# Shaping a minibinder against a DUF3237 protein

The target was a DUF3237 domain-containing protein from an Acidobacteriota bacterium.

Target sequence: MSETMSVQELVYDETVQLTEMTDFGIDLQSALSGTKAIPPEGVRVNVRFEGELTGPKLKGKIVGTDYLLVRGDGVAKLNVHGVITTDDGERIAFHADGVSIPQEGSPTSQVRENVTLHTAASKYSWVNRLQFWATGQADLSTRKVTLKGYSA

Starting minibinder sequence: GDGDDEARKALYRALIEILREIFEAIMEEFPDDPDNPEDEEKFQRLLPQMEAAVDENDPESFMFLFGLAIRYIARVLRRARRRRRRRRRQ

Here is the predicted structure of the unmutated complex.
Amino acid sequence: MSETMSVQELVYDETVQLTEMTDFGIDLQSALSGTKAIPPEGVRVNVRFEGELTGPKLKGKIVGTDYLLVRGDGVAKLNVHGVITTDDGERIAFHADGVSIPQEGSPTSQVRENVTLHTAASKYSWVNRLQFWATGQADLSTRKVTLKGYSA
Amino acid sequence: GDGDDEARKALYRALIEILREIFEAIMEEFPDDPDNPEDEEKFQRLLPQMEAAVDENDPESFMFLFGLAIRYIARVLRRARRRRRRRRRQ
Repeated sequence: MSETMSVQELVYDETVQLTEMTDFGIDLQSALSGTKAIPPEGVRVNVRFEGELTGPKLKGKIVGTDYLLVRGDGVAKLNVHGVITTDDGERIAFHADGVSIPQEGSPTSQVRENVTLHTAASKYSWVNRLQFWATGQADLSTRKVTLKGYSA
Repeated sequence: GDGDDEARKALYRALIEILREIFEAIMEEFPDDPDNPEDEEKFQRLLPQMEAAVDENDPESFMFLFGLAIRYIARVLRRARRRRRRRRRQ
């Protein structure tokens, strides 16, 4: 059996809008811009979002919340739980963990996530046996996130 | 109200102008710093983003971008001053 690097298959393009943020004493923009110091415990923010997946393999709406922690080094540790409602009406549970890495002098951060999907819907049950990875960018000045999700 | 919005926009535009003047002063004080082209490029990308946030009446985005710009300028200044001190020490 020849050993080759497998080509990751693109599963979805995701575009979401951050809609509501709940902070616990220090707002996300202040922490990431550096106008407030990040304390030793980090900065917790719950970030609601909504948006779309446009395929090629998953198409629909996504809503959820990122239970985000900004670390002392400015990297945001991501913990996302959401629901994908496919265009044909099935629901897929969405979970992601990862990092959002700030770029000096830019409102854009680089996002890297592990993604796990779950559903009992037979048409989409193939997601239950795969691990997914997503990469993309978040921009807090526009409150938009764009991601590409791949299967392993 | 509307009068409060216009006063806030005028303030933010004044802050952008002050920030631009500060950055220009740093570039003039340290004209030979090797990072000036990159720093100029990054700063010049932030300016229209701040202006757009003002024009769109988005104070949260403005404050975020302004904070980034202030912190970035401070780092540019510290870096340039440190390099000049090293060159003057023989």

All structures and binding effects described here were predicted by computation, and none was measured in an experiment.

## Helices 2 and 3 against the target's loops

The first variant, S61E, was predicted to be harmful relative to the starting design, which served as the baseline. S61, on binder helix 3, had rested against target S141 and made hydrogen bonds to that residue's backbone and to target R143. A glutamate might seem a natural partner for that arginine, but the variant could not be placed on the target with confidence. The longer side chain may have lacked room.

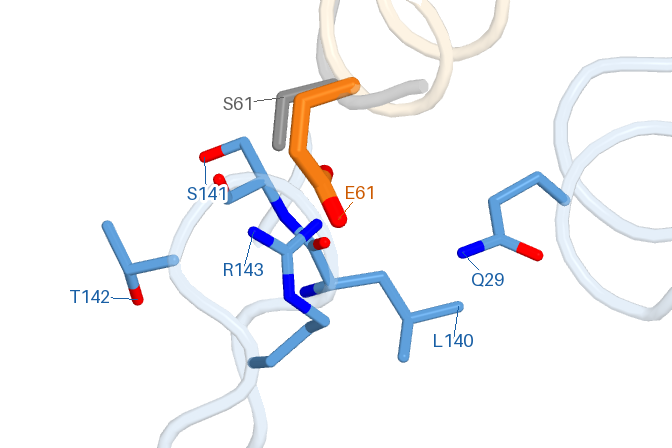
S61E laid onto the earlier design's pose, with the old side chain in gray, the new one in orange and target residues, including S141 and R143, in blue. Dashes in these pictures mark polar contacts in a single prediction; the text follows the consensus of the predictions, so the two can differ.

For L46F+F64Y, the predicted effect was negative. L46 on binder helix 2 had touched target G105, while F64 on helix 3 had nestled among target Q29, L32, S33, P107, L140 and S141. No reliable complex emerged for the variant. Burying a tyrosine hydroxyl without a partner can be costly, as can forcing a ring into a leucine's space, so either mutation could have been responsible.

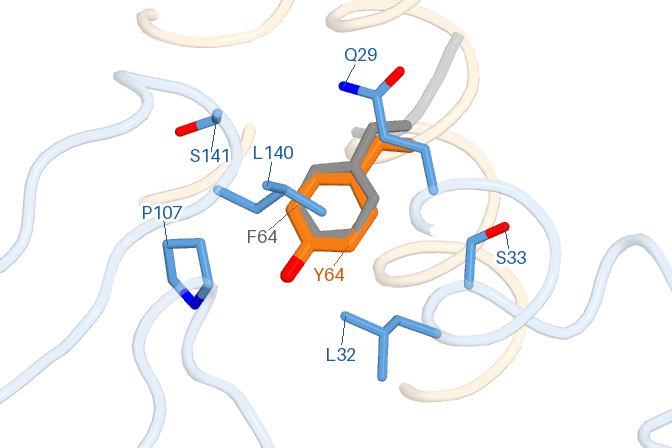
F64Y among target Q29, L32, S33, P107, L140 and S141.

Y72R, farther along helix 3, was predicted to be damaging. The tyrosine had lain against target E104 and G105, and with arginine the binder's placement became uncertain. Glycine leaves the backbone exposed, offering a surface that a flat ring can cover. That packing was perhaps worth more than another positive charge near target E104.

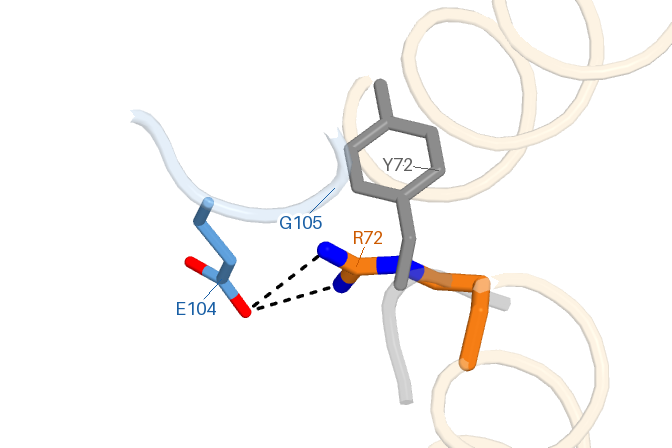
Y72R beside target E104 and G105.

Back at binder position 61, S61W had a negative predicted effect. Tryptophan replaced the small side chain that had hydrogen-bonded to target S141 and R143, and no dependable binding arrangement was found. Since glutamate and tryptophan differ greatly in chemistry but are both larger than serine, crowding was the simplest shared explanation.

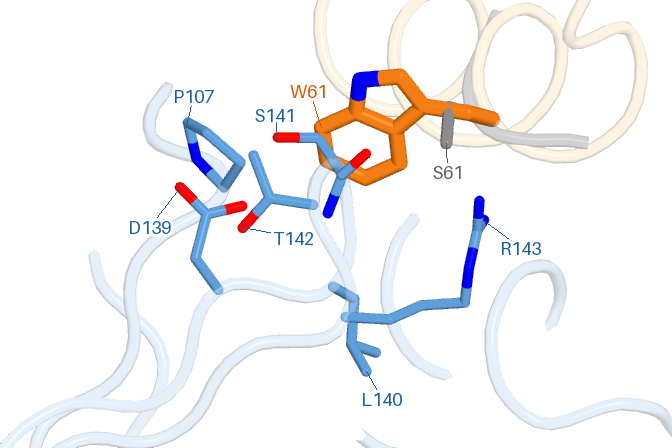
S61W laid onto the earlier design's pose, near target P107 and the stretch from D139 to R143.

L46V was predicted to be harmful, leaving the starting design as the baseline. The binder's leucine had reached target G105 from helix 2. Valine is shorter and less favorable in a helix, so it may have lost that reach or unsettled the local structure. Without a trustworthy model of the complex, neither idea could be checked.

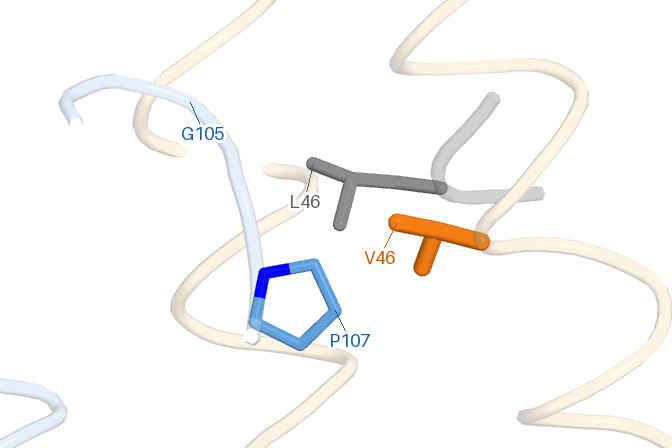
L46V with target G105 and P107.

## In and around the helical binding face

F43M, on helix 2, was predicted to be advantageous and became the new baseline. Neither phenylalanine nor methionine kept up a contact with the target, so the contacts did not explain the gain. A flexible methionine might have changed how the binder's own helices settled together, but that remained conjecture.

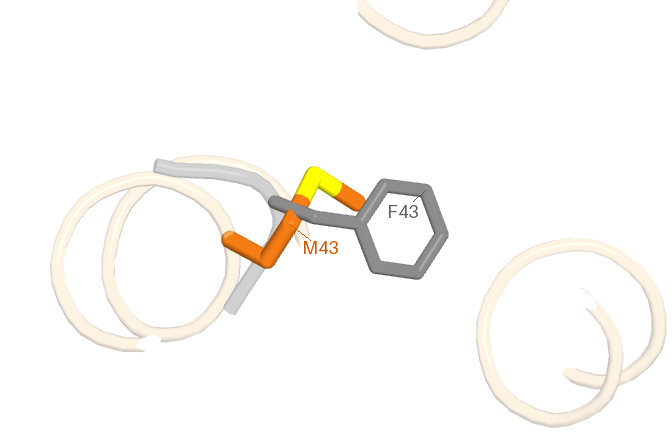
F43M on the binder, with no target residue near enough to be drawn.

Adding E60R+G67V to that baseline was predicted to be damaging. Both helix 3 residues had only grazed the target, E60 at Q29 and G67 at S33 and T35, and the variant had no well-defined bound position. Arginine could have been repelled by nearby target R143, or valine could have intruded where glycine allowed a close approach. The pair was dropped with the cause unresolved.

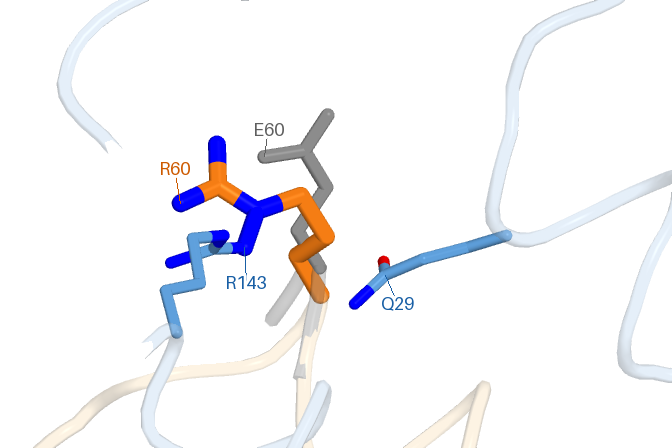
E60R near target Q29 and R143.

The predicted effect of L68I+R75K was positive, and both helix 3 mutations joined F43M in the baseline. Binder L68 had packed against target S33 and P107, whereas I68 kept S33 and met G105 and S106 in place of P107. Binder K75 preserved the arginine's packing and salt bridge with target E104. Isoleucine branches closer to the backbone and may have suited this target loop better, although neither mutation was tested alone.

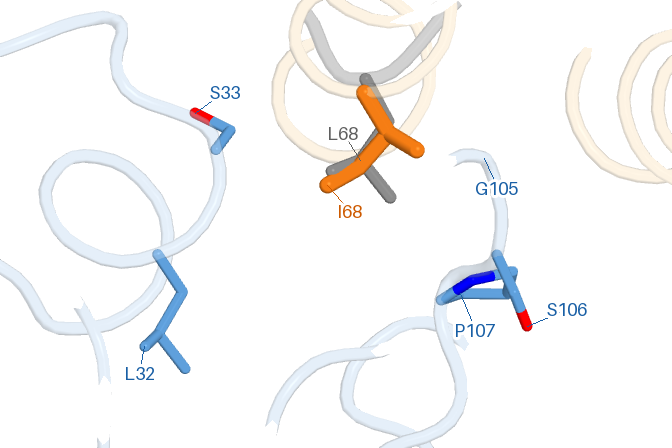
L68I with target L32, S33, G105, S106 and P107.

L46H+R71H was predicted to be severely harmful. In the baseline, binder L46 had brushed target G105 and P107, and R71 on helix 3 had leaned on target G34. The variant gave no credible bound structure. Histidine is more polar than leucine and lacks arginine's reach and dependable charge, so it could have been a poor substitute at either site.

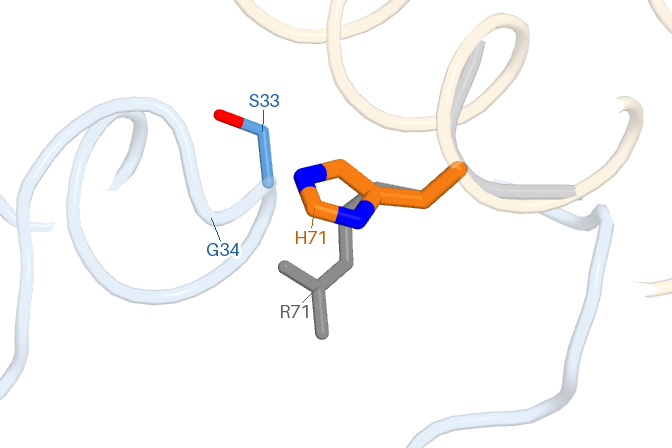
R71H laid onto the earlier design's pose, beside target S33 and G34.

P48D+Y72F was predicted to be helpful, and both mutations were carried forward. Binder F72 covered target E104 and G105 as tyrosine had, suggesting that the hydroxyl was dispensable. Binder position 48 had no lasting target contact before or after, though removing a proline may have steadied helix 2. Elsewhere, binder K42 lost a hydrogen bond to the backbone of target E104, and binder D39 came close to that residue's like charge. Both shifts looked unfavorable, so the contacts alone did not account for the gain.

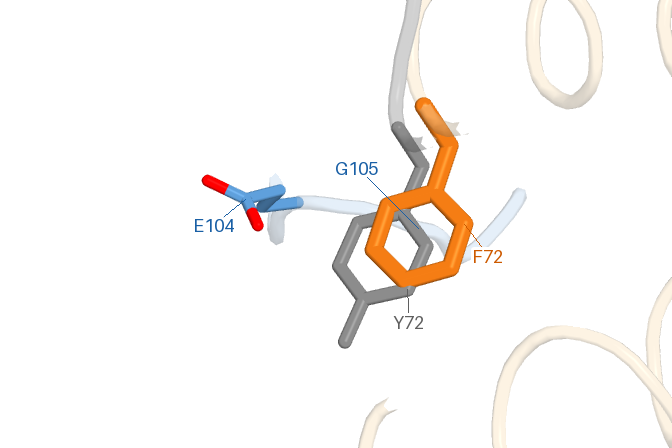
Y72F against target E104 and G105.

## The start of helix 3 and its surroundings

With L65H+G67H, the predicted effect was strongly negative. Binder L65 had sat against target P107 and S141, while G67 had lightly touched target S33 and T35. The new contacts could not be modelled reliably. A polar ring may have spoiled the leucine's nonpolar packing, or the space at position 67 may have been too tight. Both variants that replaced G67 fared worse, but each carried a second mutation.

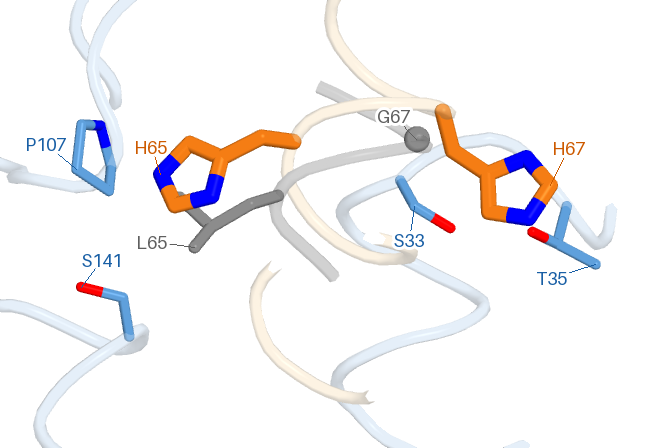
L65H+G67H with target S33, T35, P107 and S141.

N36S+S61A was predicted to be tolerated, with no clear gain or loss, and the baseline stayed as it was. Position 36, in a binder loop, made no persistent target contact with either side chain. Binder A61 still rested on target S141 but gave up serine's hydrogen bonds to the S141 backbone and R143. Those bonds therefore appeared not to be essential.

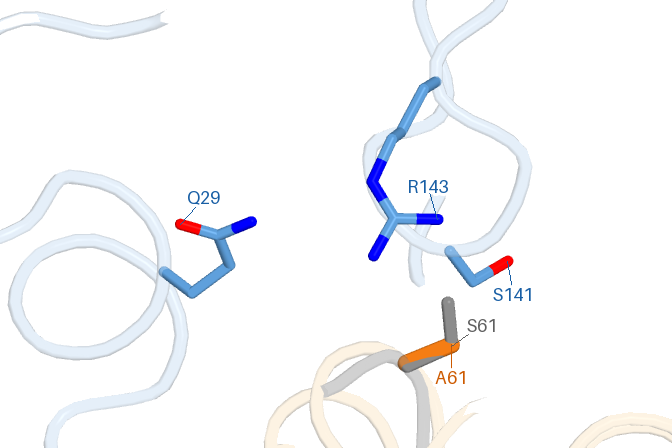
S61A, from the N36S+S61A variant, near target Q29, S141 and R143.

On its own, S61A was predicted to be advantageous, and it entered the baseline. Alanine again kept the packing against target S141 without the hydrogen bonds. Alongside S61E and S61W, this suggested that small size mattered most here. A hydroxyl must shed water to enter an interface, and serine's bonds may not have repaid that cost. The comparison also implied that N36S had offset the benefit, for reasons the contacts did not reveal.

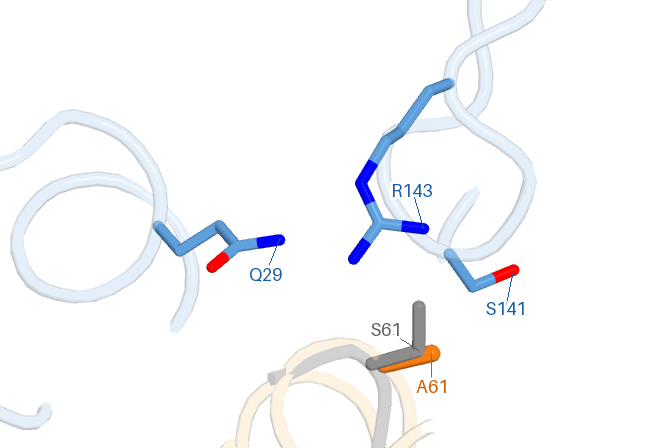
S61A as a single mutation, with target Q29, S141 and R143.

## Side chains facing the target's E104 to P107 loop

K42I, on helix 2, was predicted to be damaging. Lysine had only skimmed target E104 and G105, while isoleucine packed against G105. Binder I68 also gained a contact with target P107, and binder D39 no longer sat close to target E104. These apparently favorable changes did not explain the result. Losing a positive charge near an acidic target residue may have outweighed them, and K42 was retained.

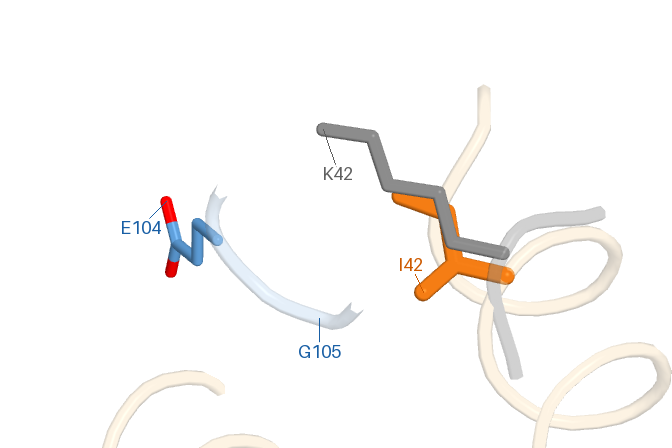
K42I beside target E104 and G105.

F64V had a large negative predicted effect. The binder's phenylalanine had spanned target Q29, L32, S33, P107, L140 and S141, but valine reached only Q29. Nearby, binder I68 lost target S33 and picked up P107, and binder D39 was no longer close to target E104. This single mutation gave good reason to regard F64 as an anchor, its broad ring joining separate segments of the target that a short side chain could not bridge.

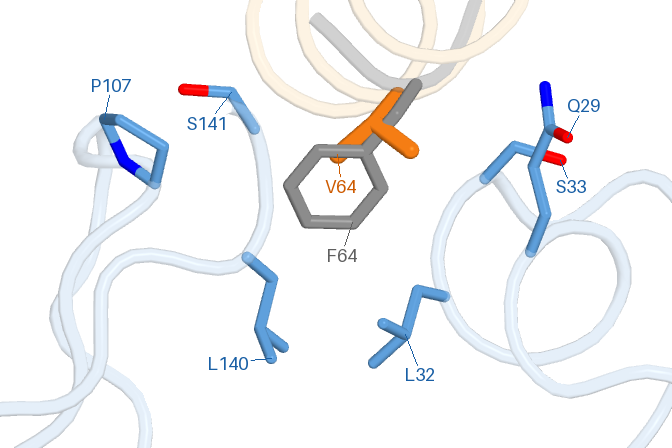
F64V among target Q29, L32, S33, P107, L140 and S141.

D39N was predicted to be harmless but brought no clear benefit, so it was not kept. Replacing the helix 2 aspartate with a neutral amide removed the like-charge pairing with target E104, and N39 formed no stable target contact in its place. The repulsion had probably been weak, perhaps because water and neighboring basic residues softened it.

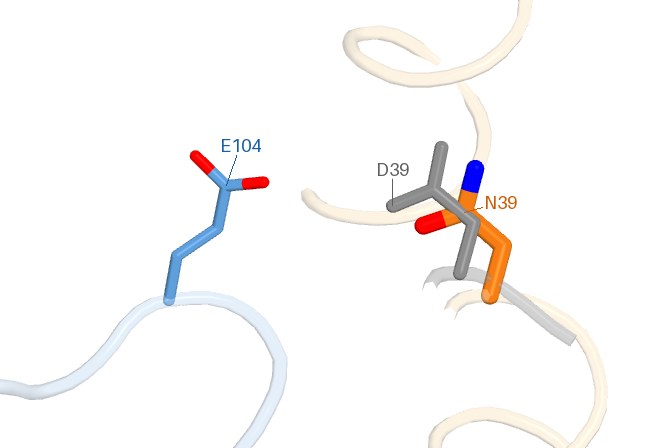
D39N with target E104.

Q49N+I68F was predicted to be highly damaging. Q49 on binder helix 2 had lain against target P107, and binder I68 had fitted against target S33, G105 and S106. No convincing complex was obtained with the pair. The shorter asparagine may have fallen short of the proline, or the phenylalanine may have overfilled a site that accepted leucine and isoleucine. The two effects could not be separated.

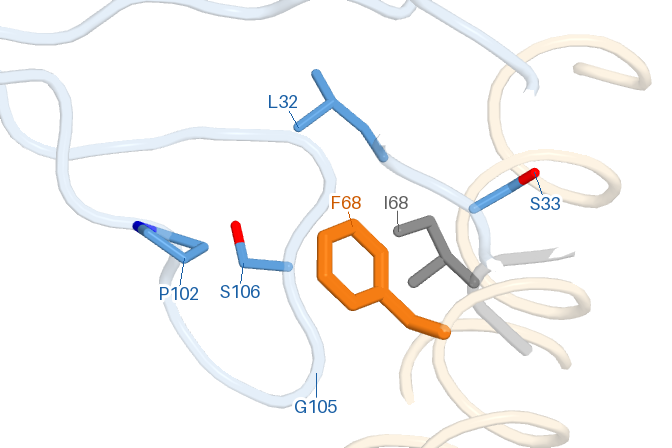
I68F with target L32, S33, P102, G105 and S106.

## The interface as a whole

The best design carried F43M+P48D+S61A+L68I+Y72F+R75K. It was predicted to be a far better binder than the starting design, and its interface was modelled with confidence.

Final minibinder sequence: GDGDDEARKALYRALIEILREIFEAIMEEFPDDPDNPEDEEKMQRLLDQMEAAVDENDPEAFMFLFGIAIRFIAKVLRRARRRRRRRRRQ

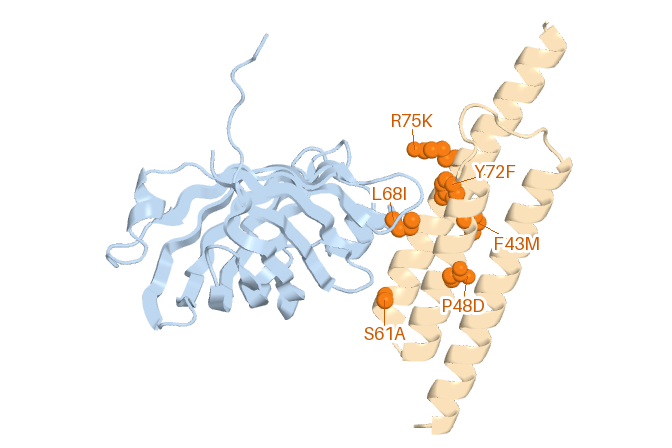
The whole final complex, with the target in pale blue, the binder in pale orange and side chains that differ from the start as orange spheres.

The predictions favored an interface carried by binder helix 3, with a large aromatic side chain at position 64 and a small one, best of all alanine, at 61. Aliphatic L65 and I68 packed beside them, and the F72 ring covered target E104 and G105. From helix 2, L46 and Q49 reached target G105 and P107, respectively. Methionine was preferred to phenylalanine at binder position 43 despite making no steady contact.

Polar contacts bordered this packing in the final model. The binder's acidic D58 and E60 formed salt bridges with target R143, its basic K75 and R79 did so with target E104, and its R71 hydrogen-bonded to the backbone of target L32 and S33. None of these binder positions was varied alone, so their individual worth remained uncertain.

In the binder, the predictions argued against enlarging position 61, shrinking F64 or L46 to valine, replacing the ring at 72 with arginine, or exchanging K42 for isoleucine. Paired mutations gave more tentative warnings against a side chain at 67, a ring at 68, and histidine at 46, 65 or 71. Overall, they favored closely fitted nonpolar side chains at the center of the interface, with complementary charges at its edges.